Side-chain substitutions in a minibinder against a family 43 glycosylhydrolase

The target was a family 43 glycosylhydrolase from Paenibacillaceae, represented by a sequence that may be one domain of the enzyme. The site was a surface of strands and loops bearing aromatic, aliphatic and some charged side chains, against which an 88-residue minibinder laid its second and third helices. All structures and binding outcomes described here were computed rather than measured.

Target sequence: MTKDIRKGDLGDGTYRNPVLAGDYADPSVLRVGDDYYMTHSSFTFAPGLLIWHSKDLVNWRPVGKALDRYIGDVRAPDFIAHEGLYYIYVPVDGKIVALTAPAPEGPWSEPVPLGLEAIDPGHVADQEGNRYLHTGGGNMTKLSNDGS

Starting binder sequence: SRFKRSFRKFLKKNKEAFQEAAEIAKEIQKASGEEREKLLDKFSDIYNELLAAFAEELNPKIKSLKEFLRAIRIFDEEFVKVMKRLLR

Structure prediction before any mutation:
């Protein structure tokens, strides 16, 4: 599905599957010192991956966005810090993409497809610097050193 | 709910911005190709600005991340209803 065929959300009421819509606000929270950052899945009109900041996990203010435009149905992200950079791993229409930034607020890279059809990404790294992405069903995929 | 009442007050306070979003939505319905993509991005920017403003007004009433996420979901649902009304 391309962004050009998203139609009539305002006029004809066409939406993605409502069952999945109820779960689309799945947050990922990242702590950086005394700051908390959170991002979440898409809504009907929001492209997803807005970046919110809090000092107390209760009151949230917008500080950025990882997506400038709608690119598909954005599901549960994994928002992590690794070796001084920040990453978001996220399924978009069932395919994992990665975004990178020098700060939690951005600027965020364009999404990079990982070639992985999966959901529920979870990044881990070992002490030797090897990076892996857990995905739904107990799967694990090795990432390159740059997180892709 | 209390978030719906907050939305109604927010709508009244921000009527011009909601009307601007509706005008862009009308243009989207007529557009194609690159023009349509640019209009969709503009619409998303206005939506995000309104959502951020609504969230800021609700901060004193929010007691948890769960409540925050519910409030922004209610904003999205109510925003859809308003757009449908303004486009009729």
């Amino acid at each position: 599905m391309t962004k050009d065929i998203r139609k009539g959300d305002l006029g004809d009421g066409t939406y993605r599957n409502p069952v999945l819509a109820g779960d689309y606000a799945d947050p990922s929270v990242l702590r950086v010192g005394d700051d908390y950052y959170m991002t979440h899945s898409s809504f009907t009109f929001a492209p997803g991956l807005l970046i919110w900041h809090s000092k107390d996990l209760v009151n949230w203010r917008p500080v950025g966005k990882a997506l400038d435009r709608y690119i598909g149905d954005v599901r549960a992200p994994d928002f992590i810090a690794h070796e001084g950079l920040y990453y978001i791993y996220v399924p978009v229409d069932g395919k994992i993409v990665a975004l990178t930034a020098p700060a939690p607020e951005g600027p965020w890279s364009e999404p990079v497809p990982l070639g992985l059809e999966a959901i529920d990404p979870g990044h881990v790294a070992d002490q030797e610097g090897n990076r892996y992405l857990h995905t739904g069903g107990g799967n694990m995929t090795k990432l390159s050193n740059d997180g892709s | 709910s209390r978030f719906k009442r907050s939305f109604r007050k927010f709508l009244k306070k921000n009527k011009e911005a909601f009307q601007e979003a509706a005008e862009i939505a009308k243009e989207i319905q007529k557009a194609s190709g690159e023009e349509r993509e640019k209009l969709l991005d503009k619409f998303s920017d206005i939506y995000n600005e309104l959502l951020a403003a609504f969230a800021e007004e609700l901060n004193p009433k929010i007691k948890s991340l769960k409540e925050f996420l519910r409030a922004i979901r209610i904003f999205d649902e109510e925003f859809v209803k308003v757009m449908k009304r303004l486009l009729r």

Each step made substitutions in the working design, the best binder up to that point, and was compared with it.

Step 1 introduced F68V+I72V into the third helix, where F68 rested on the target's M38, W52 and W60, and I72 on its H40 and F43. Predicted affinity fell, and the complex could no longer be modelled reliably. Valine is shorter than either original residue, so the pair probably left this hydrophobic surface underfilled.

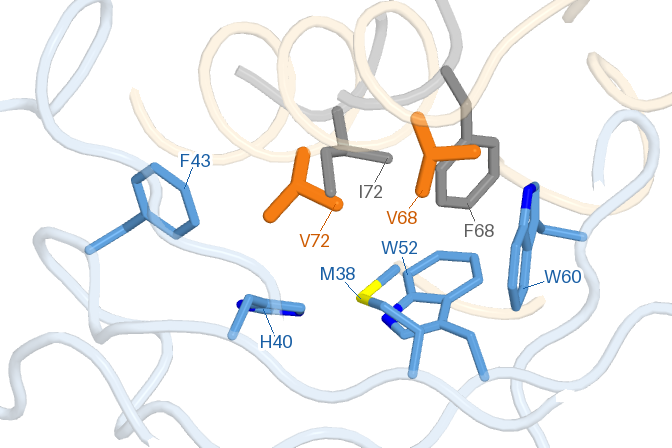
F68V+I72V near target M38, H40, F43, W52 and W60, with old side chains in gray, new ones in orange and target residues in blue. In every panel, a dashed line is a polar contact in that particular model; the text counts only contacts that most of the models share.

Step 2 combined E37D+F68R+L87I. E37 had no stable partner, F68 lay on the target's methionine and tryptophans, and L87 met target L10. Predicted binding was greatly reduced, with no dependable placement of the binder. The other two changes were conservative, making a charged arginine in a nonpolar spot the likeliest cause.

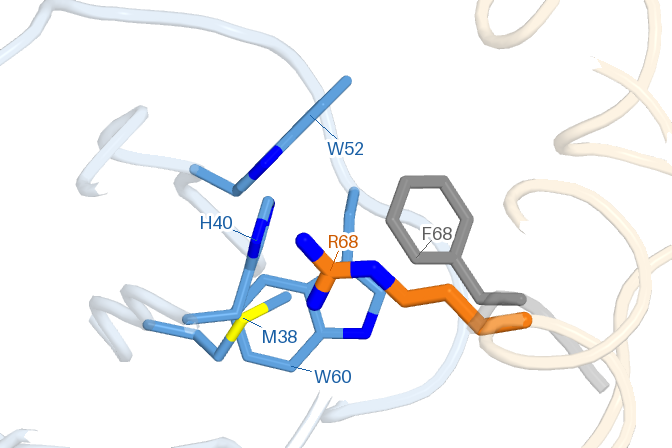
F68R, overlaid on the earlier pose, with target M38, H40, W52 and W60.

In step 3, E56A+F68G altered a glutamate that formed a salt bridge with target R61, along with the same phenylalanine. The predicted effect was strongly negative, and the binding mode became uncertain. Glycine offers no side chain to pack and tends to destabilize helices, although the loss of the charge pair may also have mattered.

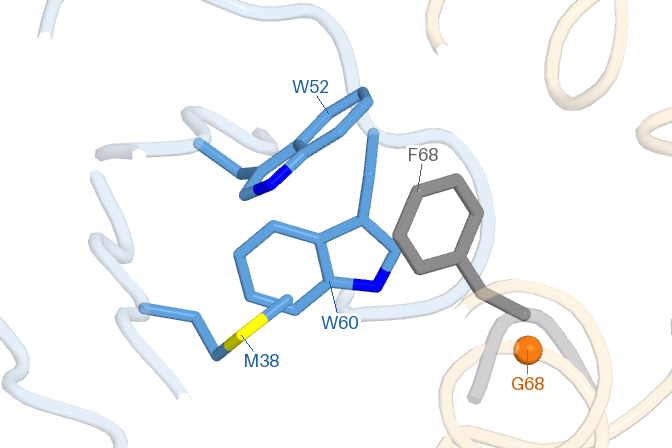
F68G with target M38, W52 and W60.

Step 4 tested D41A+V80I. D41 only grazed the target's D68 and R69, while V80 sat against its T44 and F45. Predicted binding was essentially unchanged, and the starting design was retained. I80 kept both partners and A41 remained marginal, suggesting that an extra methylene at position 80 had little to add.

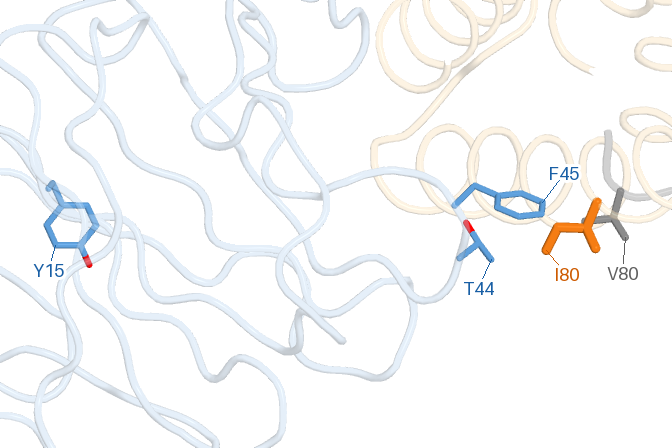
V80I with target Y15, T44 and F45.

Step 5 made S64L+L69S+F79N. The loop residue S64 brushed target V58, L69 contacted target P27 and M38, and F79 lay against target F45. Predicted affinity fell sharply, and no convincing complex emerged. Exchanging hydrophobic side chains for small polar ones at 69 and 79 plausibly removed needed packing, and may have loosened the binder's own fold.

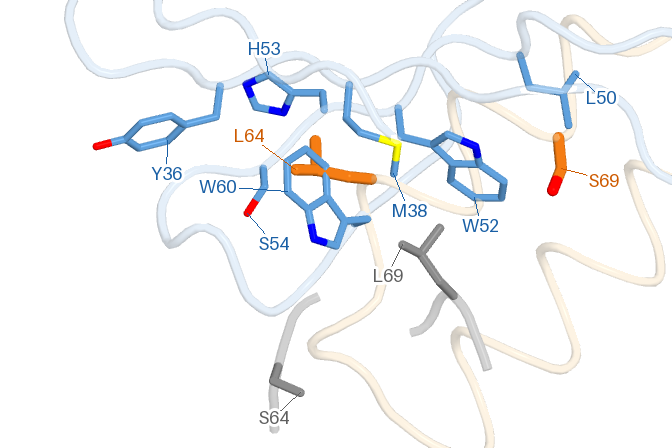
L69S and S64L, overlaid on the earlier pose, with target residues including M38, L50, W52 and W60.

Step 6 placed N48E+A52I in the second helix, where N48 touched target L50 and A52 touched target P62. Predicted affinity rose, and this variant became the working design. E48 contacted target A46 and formed a salt bridge with target K65, which binder D45 relinquished, while I52 stayed on P62. The binder's L40, D41 and F43 also gained contacts with target I5 or R6, whereas its L51 and I72 lost target W52 and H40, respectively. A well-placed carboxylate and a fuller hydrophobic side chain could each have helped, but they were not tested separately.

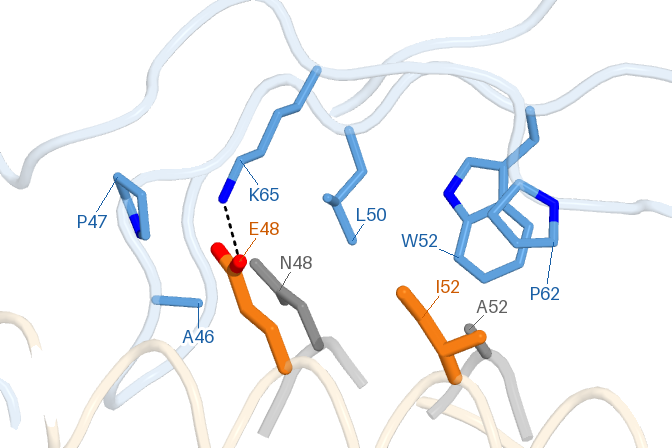
N48E+A52I with target A46, P47, L50, W52, P62 and K65.

In step 7, E48Q+E56R+L65R changed the new partner of target K65, a glutamate now barely reaching target P62, and a leucine resting on target W60. The combination was predicted to diminish binding greatly. Q48 kept target A46 but lost the salt bridge, and R56 remained peripheral. R65 still met W60 and gained a main-chain hydrogen bond to target L57. The lost ion pair and a charge in hydrophobic surroundings were both plausible costs.

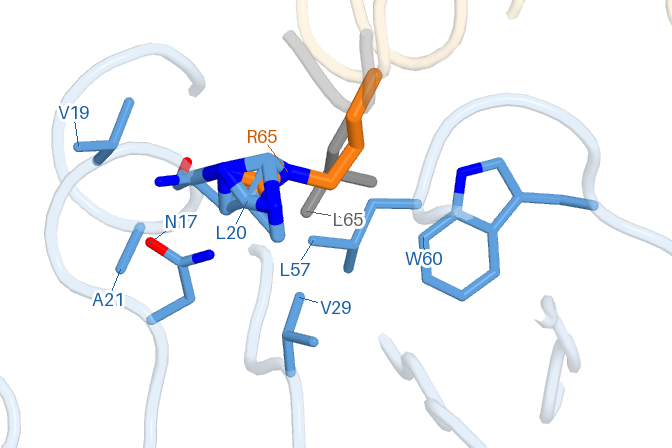
L65R with target residues including V19, L20, V29, L57 and W60.

Step 8 paired I62M+L65W, at a loop residue skirting target V58 and the leucine on target W60. The predicted effect was negative. M62 stayed marginal, while W65 spread over the target's P27, V29 and W60 and hydrogen-bonded to its L57 through the backbone. Elsewhere, binder L40 lost its hydrogen bond to target R6, and binder E77 left target Y15. The bulky indole may have gained local contact at the expense of the wider fit.

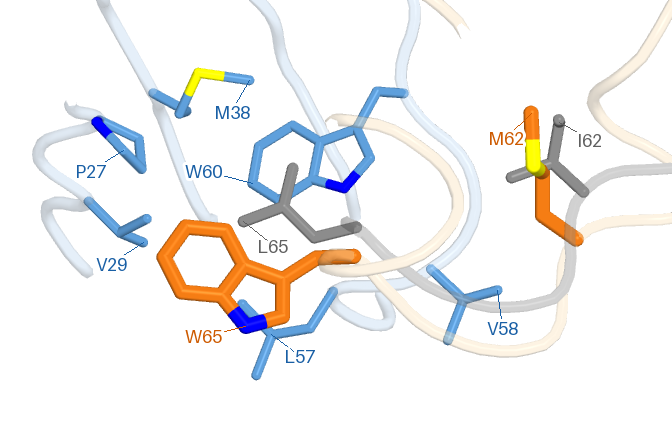
L65W and I62M with target P27, V29, M38, L57, V58 and W60.

Step 9 introduced L51N+I52Y where L51 now leaned on target F43 and I52 on target P62. Predicted binding was reduced. Y52 covered the target's L50, W52 and P62, but N51 made only glancing contact, and interactions with target I5 and R6 were lost. Any benefit from the ring was perhaps outweighed by a polar residue at 51 or by an altered seating of the helix.

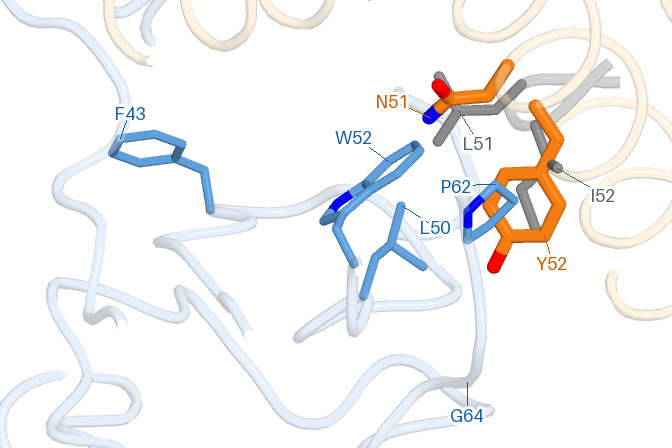
I52Y and L51N with target F43, L50, W52, P62 and G64.

Step 10 tried K63A+L65Q, replacing a lysine at the fringe of target V58 and the leucine on target W60. Predicted affinity fell. A63 remained at the fringe, Q65 merely brushed the target's V29, L57, V58 and W60, and some packing by binder D76 and E77 was lost. A polar amide seemed poorly suited to this nonpolar patch.

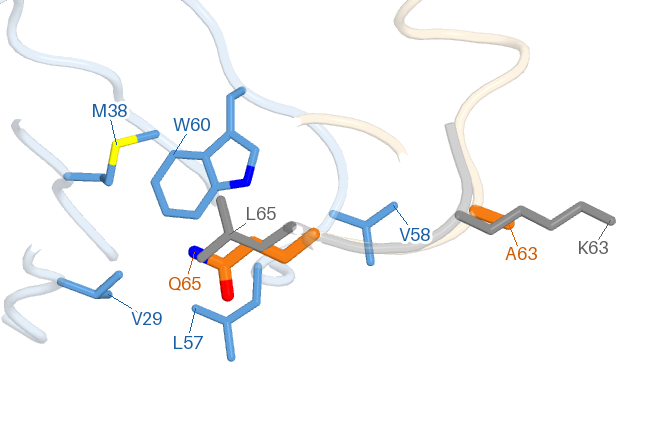
L65Q and K63A with target V29, M38, L57, V58 and W60.

In step 11, Y47V+M83V replaced a tyrosine lying across the target's F43, F45 and A46 and a methionine scarcely touching its L10. The predicted effect was about neutral, so the working design stood. V47 had no persistent partner and V83 stayed peripheral. The tyrosine thus appeared dispensable, possibly because new contacts of binder E48 with target P47 and binder D76 with target F43 compensated.

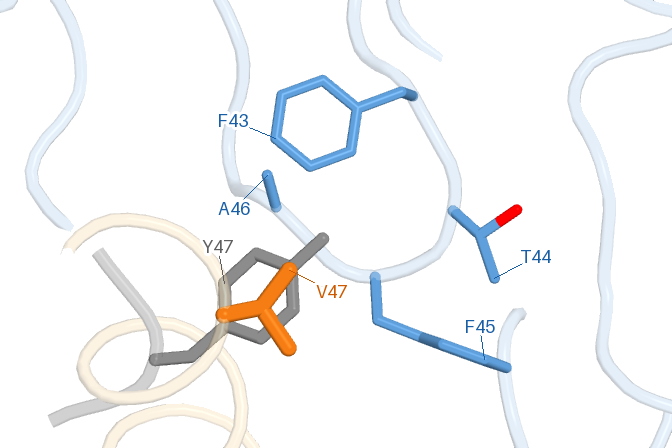
Y47V with target F43, T44, F45 and A46.

Step 12 applied L51M+F68D to the leucine on target F43 and the phenylalanine on target M38, W52 and W60. Predicted affinity dropped steeply, leaving no trustworthy model of the complex. Methionine preserves hydrophobic character, so the more probable cause was the aspartate, which is costly to bury without a partner.

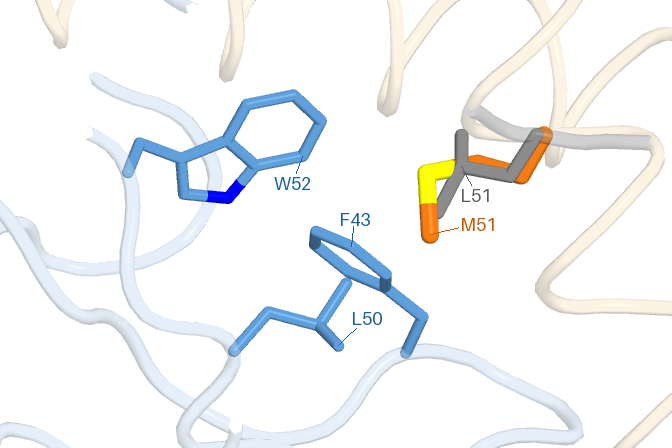
L51M, overlaid on the earlier pose, with target F43, L50 and W52.

Step 13 combined E56I+L65M+L69Y. E56 lay at the edge of target P62, L65 on target W60 and L69 on target P27. The predicted effect was severely negative, and the binder's position was unresolved. Tyrosine may have been too large for the space beside P27, but the three substitutions could not be disentangled.

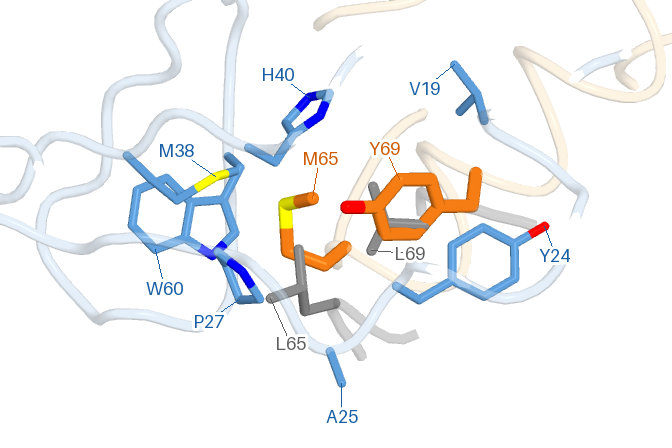
L65M and L69Y with target residues including Y24, P27, M38, H40 and W60.

Step 14 made Y47I+L69P+R73E. Y47 contacted the target's F43, F45 and A46, L69 its P27, and R73 its Y24. Predicted binding was much reduced, again without a reliable docked structure. Since valine had been tolerated at 47, suspicion fell on the helix-disrupting proline, with the charge reversal at 73 a possible contributor.

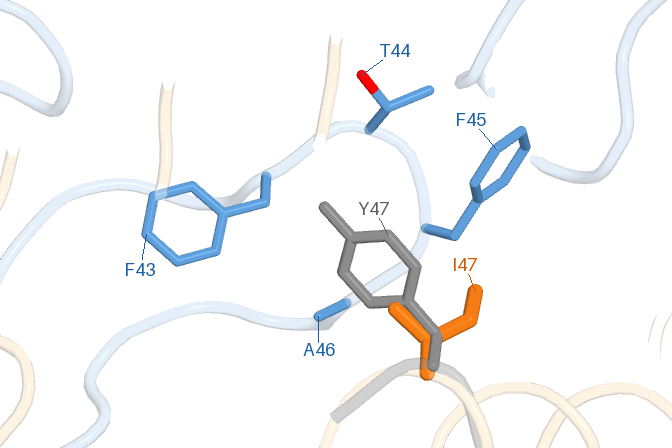
Y47I, overlaid on the earlier pose, with target F43, T44, F45 and A46.

Step 15 tested R36H+F68I, at an arginine barely reaching target D4 and the phenylalanine on target M38, W52 and W60. The pair was predicted to diminish binding markedly, and no clear binding mode remained. Because R36 was peripheral, this suggested that hydrophobicity alone was insufficient at 68, where a broad, flat ring may be needed against the tryptophans.

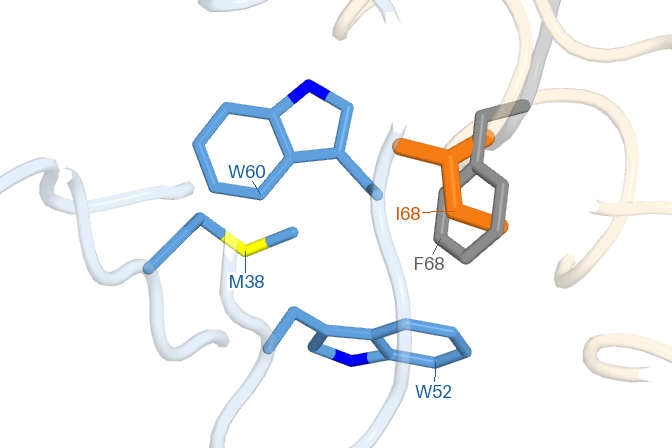
F68I with target M38, W52 and W60.

Step 16 introduced L65F+D76Y. L65 rested on target W60, while D76 touched target T44 and hydrogen-bonded to its side chain and backbone. Predicted binding was improved, and both substitutions entered the working design. F65 nestled among the target's V29, M38, L57 and W60, with a main-chain hydrogen bond to L57, and Y76 lay against the target's Y24 and F43. The binder also shifted, its L40 and D41 leaving target R6 for target R69 and Y70. Phenylalanine may have filled its patch better than leucine without the bulk of tryptophan, but the gain could equally have come from Y76 or the repositioning.

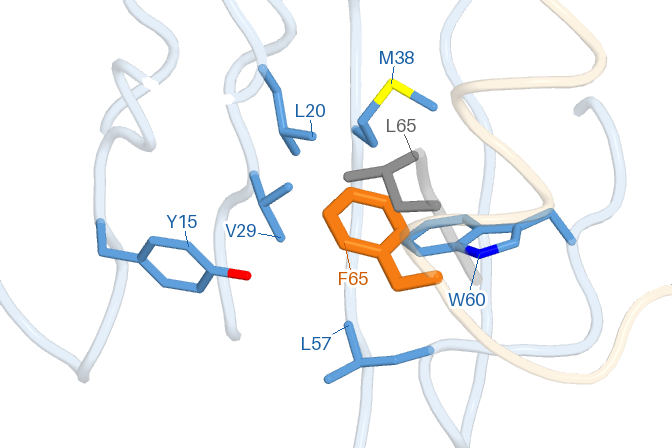
L65F with target Y15, L20, V29, M38, L57 and W60.

Step 17 made S44G+D45S+Y47Q. In the shifted complex, S44 contacted target A46 and P47, D45 again paired with target K65, and Y47 lay on target S42 and F43. Predicted affinity rose, and the substitutions were kept. G44 and S45 only skimmed the target loop around A46 and P47, and Q47 met target F45. Binder A25 gained a backbone hydrogen bond to target N17, the N59 residues of the two chains became hydrogen-bonded, and binder Y76 reached target H40. Smaller side chains may have let the helix settle more comfortably, though the local contacts alone did not explain the gain.

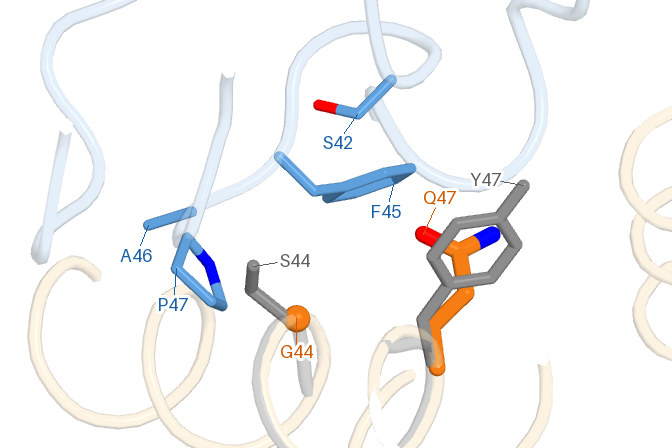
S44G and Y47Q, with the previous binder overlaid on the new pose, beside target S42, F45, A46 and P47.

This variant was the best overall, carrying S44G+D45S+Y47Q+N48E+A52I+L65F+D76Y. Its predicted binding was far better than that of the starting design, and its interface was modelled with confidence.

Final binder sequence: SRFKRSFRKFLKKNKEAFQEAAEIAKEIQKASGEEREKLLDKFGSIQEELLIAFAEELNPKIKSFKEFLRAIRIFYEEFVKVMKRLLR

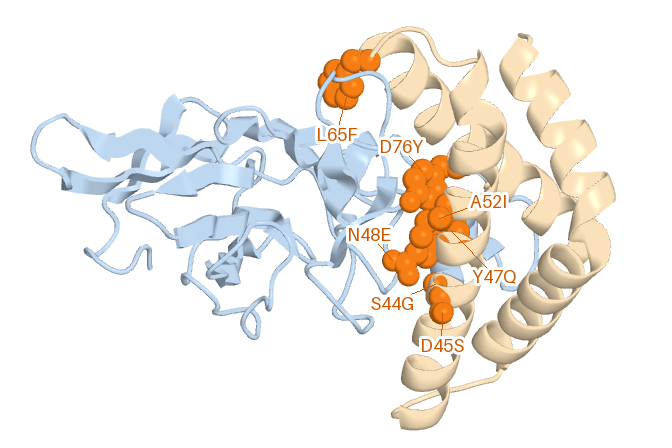
The final complex, with the target in pale blue, the binder in pale orange and side chains differing from the start as orange spheres.

Taken together, the predictions favored a hydrophobic interface centered on the target's M38, W52 and W60. Phenylalanine at binder position 68 had the strongest support, since every variant replacing it had lower predicted affinity. Beside it, the predictions favored phenylalanine at 65, leucine at 69 against target P27, and isoleucine at 72 and tyrosine at 76 near target H40. On the second helix, they favored glutamate at 48 opposite target K65, aliphatic residues at 51 and 52 over target L50, W52 and P62, and small residues at 44 and 45, with no need for a ring at 47. Variants with charged or smaller residues at 68, polar residues or tryptophan at 65, or serine, tyrosine or proline at 69 were disfavored. Because substitutions were always made in groups, these preferences remain inferences from the computed combinations.